Scientist: The target is an SgcJ/EcaC family oxidoreductase: MKRHLMTMTVLFFLGCSVSYGQNNSAKTEDEKAIRANVEQMVKGWNAKSGAEFAQPFAEDSDYVVINGMYIKGRADIAKGHQQIFDTFYKGFDIAVTVEQIRFLRHDVAIVHGLGERFPKTDRNQPTKSRITLVMFKKNGKWKIAAFQNTEIQTPGGK

The starting minibinder is: DIAEKFRERLNLDALNASDDRDKLQRLYEDFEEFLEEEGIDIADLPSFDTNPDNRGLRRYYDELIDYMMQAFFNNLARERRRRQ

Modelled complex:
Amino acid sequence: MKRHLMTMTVLFFLGCSVSYGQNNSAKTEDEKAIRANVEQMVKGWNAKSGAEFAQPFAEDSDYVVINGMYIKGRADIAKGHQQIFDTFYKGFDIAVTVEQIRFLRHDVAIVHGLGERFPKTDRNQPTKSRITLVMFKKNGKWKIAAFQNTEIQTPGGK
Amino acid sequence: DIAEKFRERLNLDALNASDDRDKLQRLYEDFEEFLEEEGIDIADLPSFDTNPDNRGLRRYYDELIDYMMQAFFNNLARERRRRQ
Repeated sequence: MKRHLMTMTVLFFLGCSVSYGQNNSAKTEDEKAIRANVEQMVKGWNAKSGAEFAQPFAEDSDYVVINGMYIKGRADIAKGHQQIFDTFYKGFDIAVTVEQIRFLRHDVAIVHGLGERFPKTDRNQPTKSRITLVMFKKNGKWKIAAFQNTEIQTPGGK
Repeated sequence: DIAEKFRERLNLDALNASDDRDKLQRLYEDFEEFLEEEGIDIADLPSFDTNPDNRGLRRYYDELIDYMMQAFFNNLARERRRRQ
């Protein structure tokens, strides 16, 4: 009694999904634009320019300040940051490391980052924060819809 | 000692009573002037806190920043509501 194990392997025709390359190229360009928005924020902050810092934000964006205060809109984000750059942050710089970009939709992304703020003269003991941004694509452009950071409470946090 | 000098210069009651942006800006300018007179770089204040003798100065700095942030952003929110 010989059983031929002729596995009726159902040949799946799922190999017709040839559009993956196009989707990957579109995501790569989207990720570049998302990272460029973070880079523009950092550039504006380190130039002490509220307008340059706020440039990638949507006109009606939501911004939560590190102390929990809420700001609505790009214009007020720019104005508020200009005031802190002119006062108690003029001697500081920041860095932001993008750790994850998670697409909820093709045109909506959550971005997680590690923020560091340090004196221009001594980068060895930064104040660290966890940054969450929501970004969306409109008319071919990615913009920041929401921003929040939370200070990491242990000195030298990871 | 430096913390005592700073407490004598800074009027915390004026900070608590004020959300006037121009008044808080003036208080910060007075604080910045104090730091210059004492030879303290404002960028060094966070590292300054590791010295127990300077705990009072760091506390006033943190309070001033928090009051100024609250005043700045409360005024922006108030101005936005007026503009509709």

Every structure and binding outcome here is a computed prediction, with nothing measured experimentally.

The first trial is R26→I/T50→H, in the binder's second helix and a loop. Neither residue has known contacts, since the starting design, our template, has no reliable placement on the target. What happens to complex formation?

Colleague: It is predicted to be essentially unaffected. The variant finds no definite placement either, so the template stays.

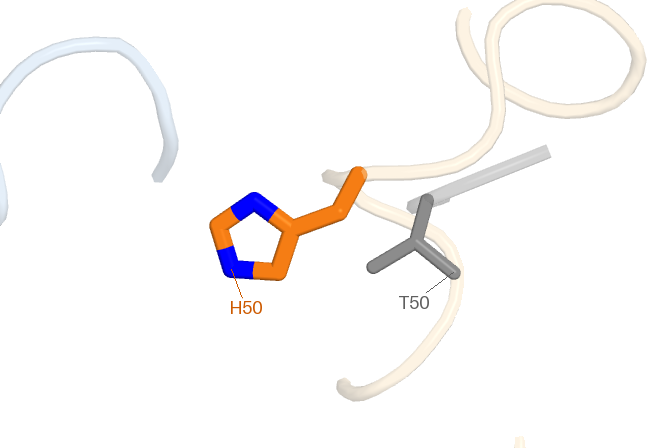
Binder edit T50→H, old side chain gray and new orange; target residues, blue in close-ups, are too distant to appear. These views use one predicted model apiece and draw its polar contacts as dashes; the text follows the consensus of the predictions, so the two can differ.

Scientist: R58→K/I65→R/F73→S changes three residues in the binder's fourth helix, also without known partners. Tighter or looser binding?

Colleague: Far tighter, in the prediction, and this becomes the template. Binder R65 lies against target F88 and Y89, binder S73 meets target M69, and binder K58 has no consistent partner. Arginine's long side chain may suit those aromatic rings, but no edit can be credited alone.

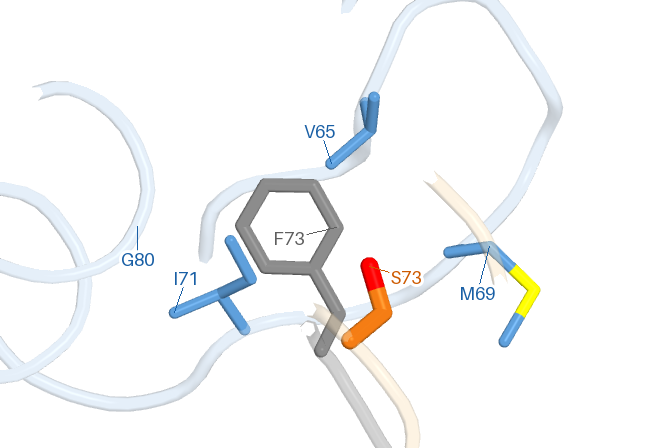
Binder edit F73→S with target V65, M69, I71 and G80.

Scientist: In that helix, binder Y61 touches target F88 and hydrogen-bonds to its backbone, binder M69 contacts target N67, F88 and Y89, and binder S73 meets the target's own M69. Is Y61→W/M69→F/S73→H a stronger binder than the template?

Colleague: No, it is predicted to be much weaker, with no clear binding position. All three side chains grow, so crowding is plausible, as is a cost from losing the tyrosine hydroxyl.

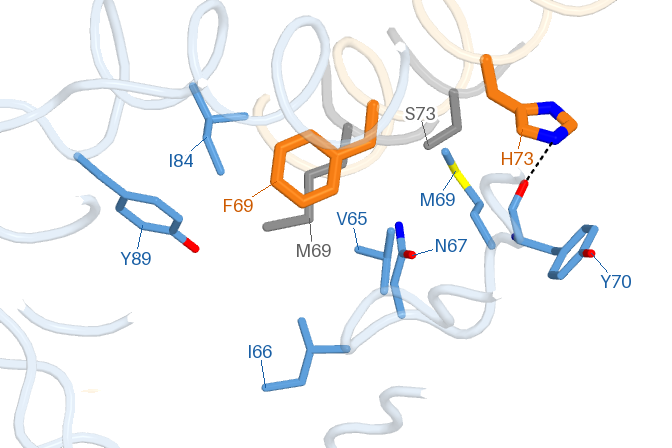
Binder edits M69→F/S73→H with target residues including V65, N67, M69, I84 and Y89.

Scientist: Should S47→A/Q70→M count as a gain-of-binding variant? Binder S47, in a loop, has no regular contact, while Q70, in the fourth helix, rests on target M69.

Colleague: No, it loses heavily in predicted binding and no longer docks reliably. Methionine beside methionine sounds reasonable, but glutamine's polar tip may matter there. The contacts don't settle the cause.

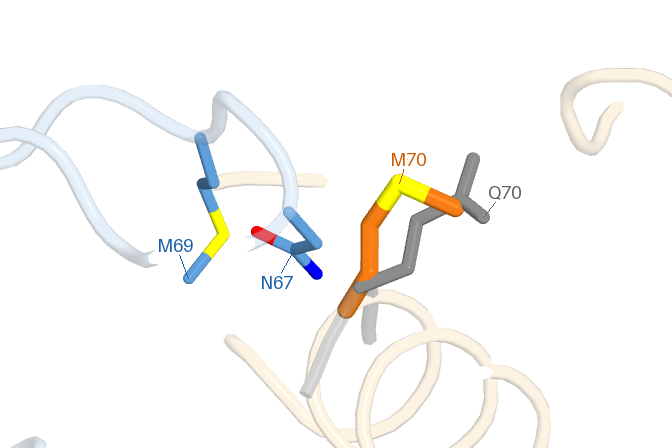
Binder edit Q70→M with target N67 and M69.

Scientist: Evaluate A43→T/L76→V. Binder A43, in the third helix, grazes target G91, P119 and T121. Binder L76, in the fourth, sits against target I71, D76 and K79. Better, worse or equivalent?

Colleague: A far worse binder by prediction, with its placement uncertain. Valine is shorter than leucine, and both new residues branch near the backbone, which helices tend to dislike. Either effect could contribute.

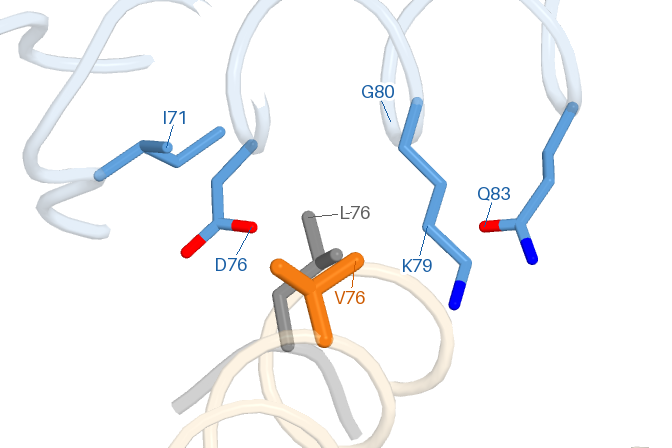
Binder edit L76→V with target I71, D76, K79, G80 and Q83.

Scientist: From the binder's second helix, Y28 contacts target T87 and F88, hydrogen-bonding to the T87 backbone, and binder E32 forms a salt bridge with target K90. From its fourth, F72 touches target Q83 and I84. Does Y28→M/E32→D/F72→Q leave affinity intact?

Colleague: No, predicted affinity drops sharply, and no dependable complex emerges. Removing two aromatic rings probably costs nonpolar packing, and the shorter aspartate may struggle to reach the lysine.

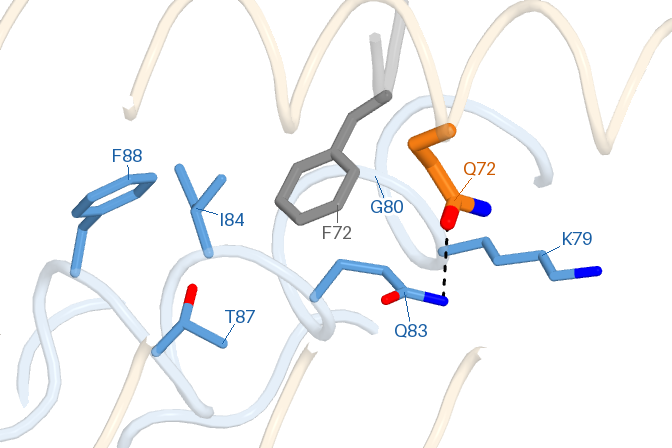
Binder edit F72→Q with target residues including Q83, I84, T87 and F88.

Scientist: Y28→W/D62→E replaces that same tyrosine beside target T87 and F88, plus a fourth-helix aspartate with no lasting contact. What is the prediction for complex formation?

Colleague: It is predicted to be favoured, and both edits enter the template. Binder W28 still lies on target T87 and F88, though without the hydrogen bond, and binder E62 remains unengaged. The broader ring may cover this patch better, although its effect isn't isolated.

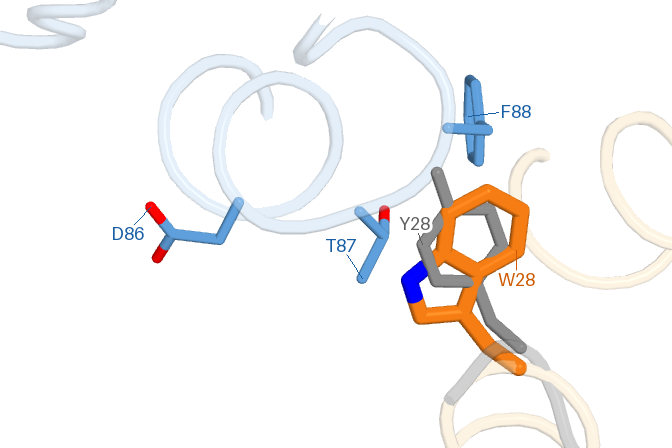
Binder edit Y28→W with target D86, T87 and F88.

Scientist: In the fourth helix, binder N74 just brushes target M69, and binder R83 forms a salt bridge with target D76. Tighter or looser after N74→S/R83→W?

Colleague: Looser, as modelled. Binder S74 keeps the faint contact, but W83 finds no stable partner. Losing the charge pair is the likelier explanation.

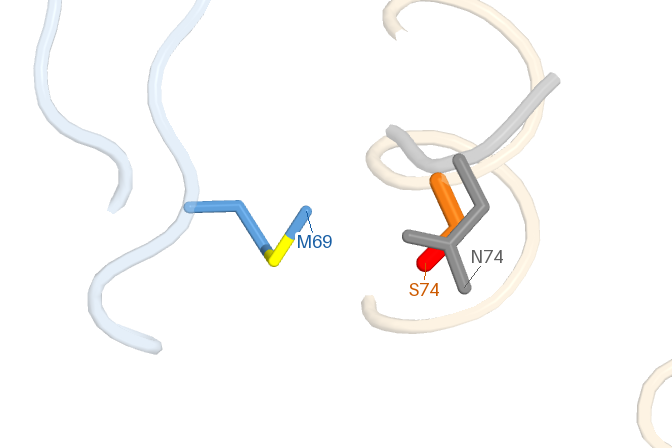
Binder edit N74→S with target M69.

Scientist: E32→K/S73→E alters the binder's salt bridge to target K90 and its contact with target M69. Is this stronger than the template?

Colleague: No, it is expected to be far weaker, and its position on the target is unresolved. Lysine would face another positive charge, while glutamate would bring a charge to a largely nonpolar patch. Either could be responsible.

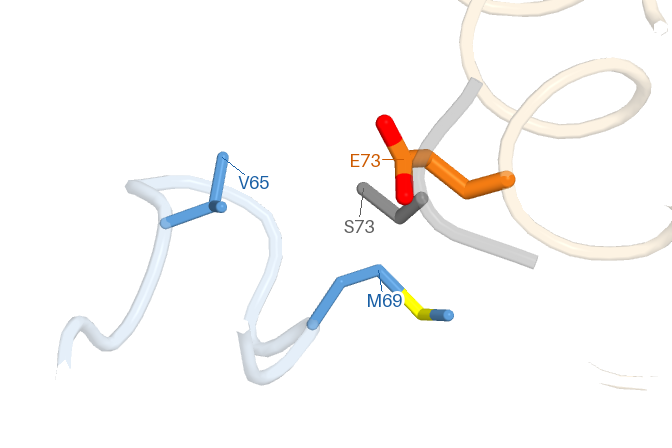
Binder edit S73→E, overlaid on the template's pose, with target V65 and M69.

Scientist: Binder A43 skims target G91, P119 and T121. Binder R65 leans on target F88 and Y89, near the similarly charged target R117. Binder E79, in the fourth helix, makes a salt bridge with target K79. Does A43→V/R65→W/E79→I gain binding?

Colleague: No, the computed loss is large, leaving no trustworthy arrangement. Any relief from charge repulsion may be outweighed by the missing salt bridge or by poor fit of the bulkier residues.

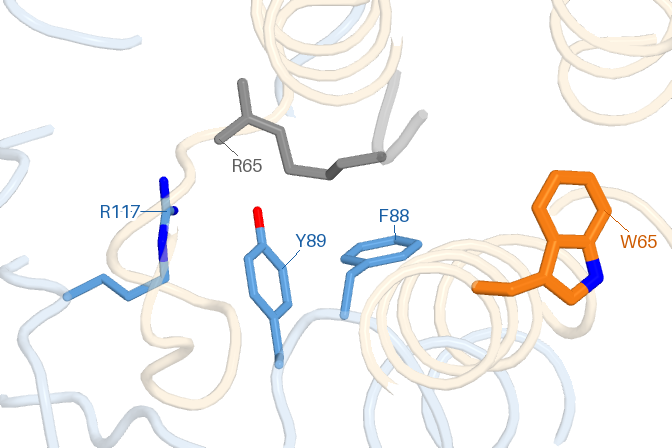
Binder edit R65→W, overlaid on the template's pose, with target F88, Y89 and R117.

Scientist: L27→M/D44→T changes residues in the binder's second and third helices that don't consistently reach the target. Better binder, worse or equivalent?

Colleague: About equivalent in predicted binding, so the template is kept. Neither replacement engages the target, which probably explains why so little changes.

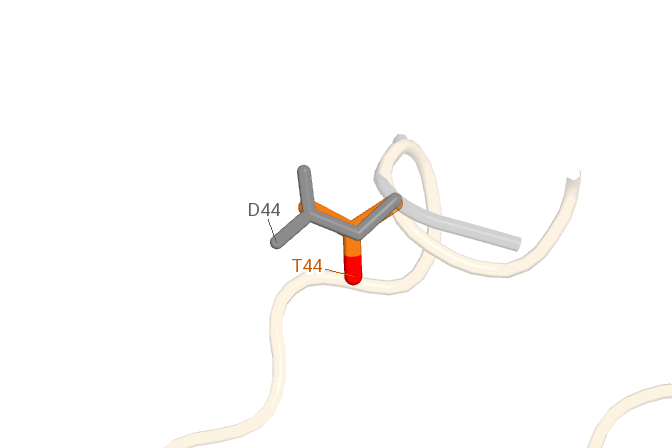
Binder edit D44→T, with no target residue near enough to show.

Scientist: Binder P46, in the third helix, contacts target F92 and P119, and binder S73 still touches target M69. Is affinity unchanged by P46→V/S73→W?

Colleague: No, predicted affinity actually increases, making this the template. Binder V46 keeps proline's partners, while W73 spreads across target V65, M69, I71, G80 and H81. Filling that mostly nonpolar surface plausibly helps, though valine may contribute. Elsewhere, binder Q25 and W28 gain hydrogen bonds to the backbones of target D86 and T87, and binder D41 gains one to target T121. Binder Y61 lets go of target F88, and binder M69 of target I66.

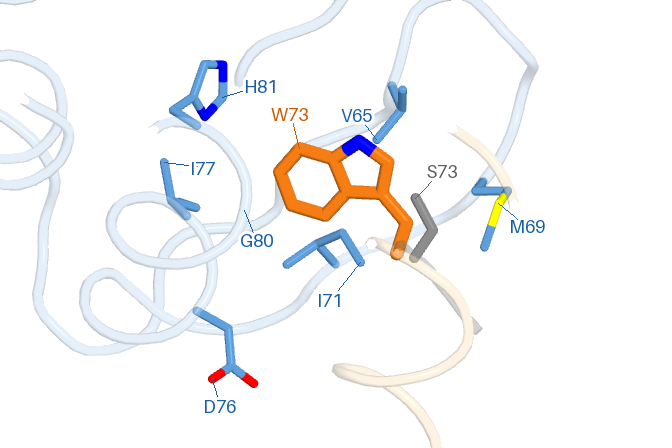
Binder edit S73→W with target residues including V65, M69, I71, G80 and H81.

Scientist: Along the fourth helix, binder M68 touches target T87 and F88, binder N74 now rests on target M69, and binder R80 lies against target K72, hydrogen-bonding to its backbone. How does M68→Y/N74→V/R80→E affect complex formation?

Colleague: It is predicted to be strongly disfavoured. Binder Y68 retains only target F88, binder V74 still meets target M69, and binder E80 loses the hydrogen bond, merely grazing target K72 and D76. Binder Y61 and F72 pick up target F88 and G80 respectively, but binder F72 leaves target T87 and F88, and binder R65 leaves target Y89. Tyrosine may displace its neighbours, and glutamate may be repelled by target D76.

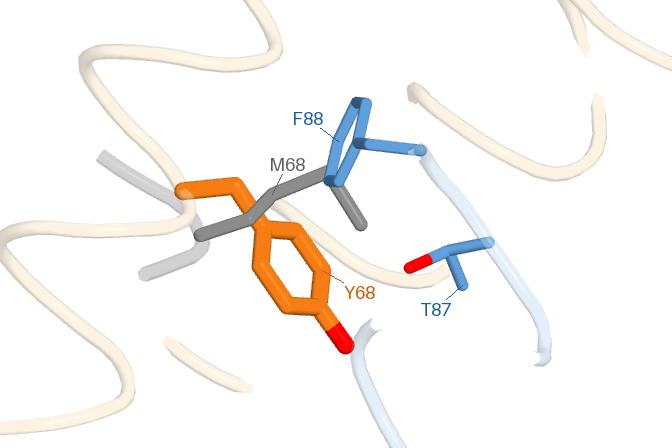
Binder edit M68→Y with target T87 and F88.

Scientist: In the template, binder R65 covers target F88 and Y89, and binder F72 covers target Q83, T87 and F88. Tighter or looser after R65→A/F72→M?

Colleague: Looser, according to the prediction. Binder A65 reaches only target F88, and binder M72 settles on target Q83 and I84. Binder Q25 and W28 lose their hydrogen bonds, although others form to target T121 and D122. Thinner coverage of the target's aromatic pair is a likely cause.

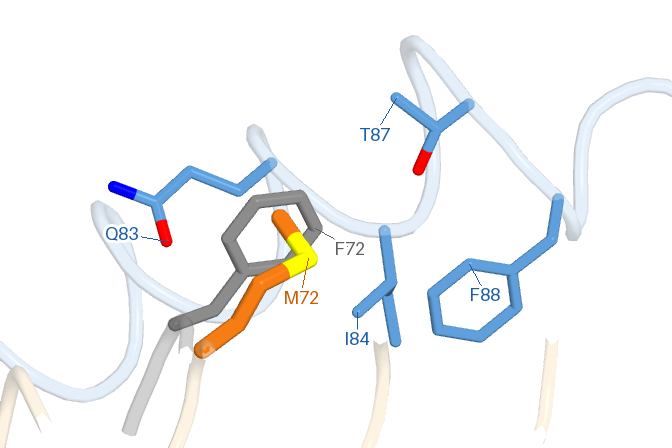
Binder edit F72→M with target Q83, I84, T87 and F88.

Scientist: Binder Q70 contacts target M69, and binder L76 now contacts target D76 and K79. Does Q70→K/L76→F bind more strongly than the template?

Colleague: No, it is modelled as weaker. Binder F76 adds target I71 and G80, but binder K70 leaves target M69 and only brushes N67. Hydrogen bonds from binder Q25, W28 and D41 give way to ones from binder D44, F48 and Y61. Losing glutamine's contact may hurt, or the larger ring may shift the binder.

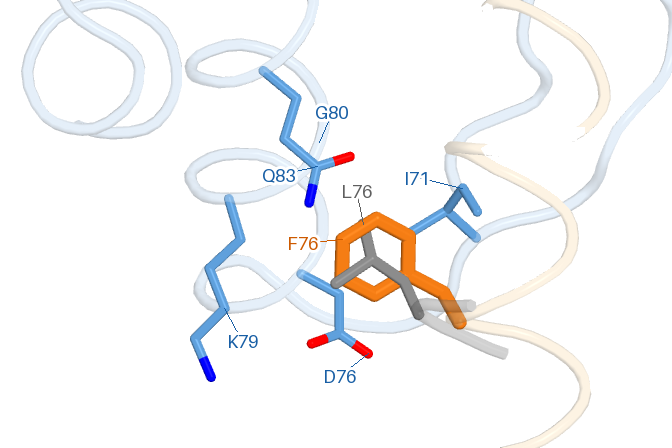
Binder edit L76→F with target I71, D76, K79, G80 and Q83.

Scientist: Binder R21, in the second helix, touches target Q83. Binder F48, in a loop, holds target Q125 through packing and a backbone hydrogen bond, and binder W73 occupies the patch around target M69. Is R21→V/F48→L/W73→F a gain-of-binding variant?

Colleague: No, it is roughly neutral for predicted binding, and the template stands. Binder V21 loses contact, L48 preserves both interactions, and F73 covers much the same patch, exchanging target H81 for I84. Binder Y61 regains target F88, perhaps offsetting hydrogen bonds lost by binder Q25 and W28. Phenylalanine seems acceptable at 73, so it probably wasn't the starting design's obstacle by itself.

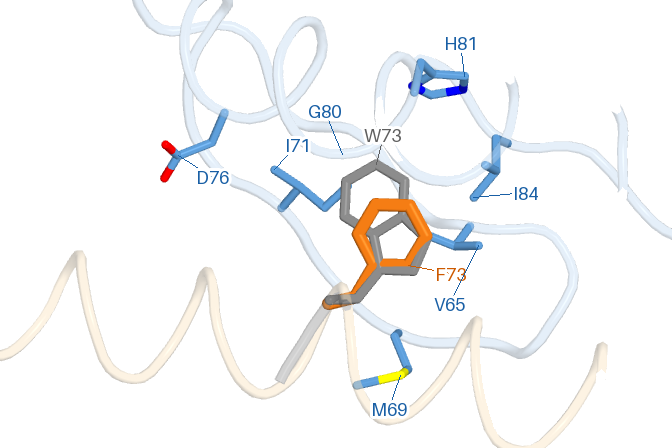
Binder edit W73→F with target residues including V65, M69, I71, G80, H81 and I84.

Scientist: Which design comes out best overall?

Colleague: The current template, carrying Y28→W/P46→V/R58→K/D62→E/I65→R/F73→W. It has a confidently modelled interface and is predicted to bind far better than the start: DIAEKFRERLNLDALNASDDRDKLQRLWEDFEEFLEEEGIDIADLVSFDTNPDNRGLKRYYEELRDYMMQAFWNNLARERRRRQ

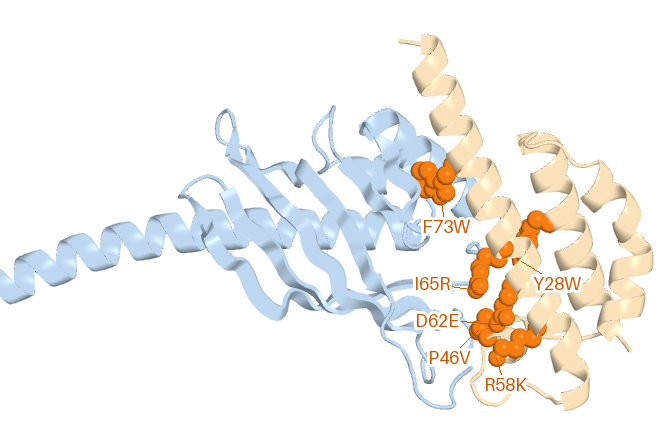
The whole final complex, target pale blue and binder pale orange, with side chains that differ from the start as orange spheres.

Scientist: What does this target want from a binder?

Colleague: The predictions favour covering two patches, though every trial combines edits, so individual preferences are inferred. Target T87, F88 and Y89 take aromatic rings at binder positions 28 and 72, methionines at 68 and 69, and a long arginine at 65. The patch around target V65, M69 and I71 suits tryptophan or phenylalanine at binder 73, flanked by glutamine at 70 and leucine at 76.

Around these, the favoured designs pair binder E32 with target K90, binder R83 with target D76, and binder R80 with the backbone of target K72. A compact nonpolar residue at binder 46 meets target F92 and P119.

The predictions argue against reversing or removing those binder charges, placing a charge at 73, giving up the rings at 28 and 72, or forcing rings into 65, 68 and 69. Added bulk appears useful only where the target has room for it.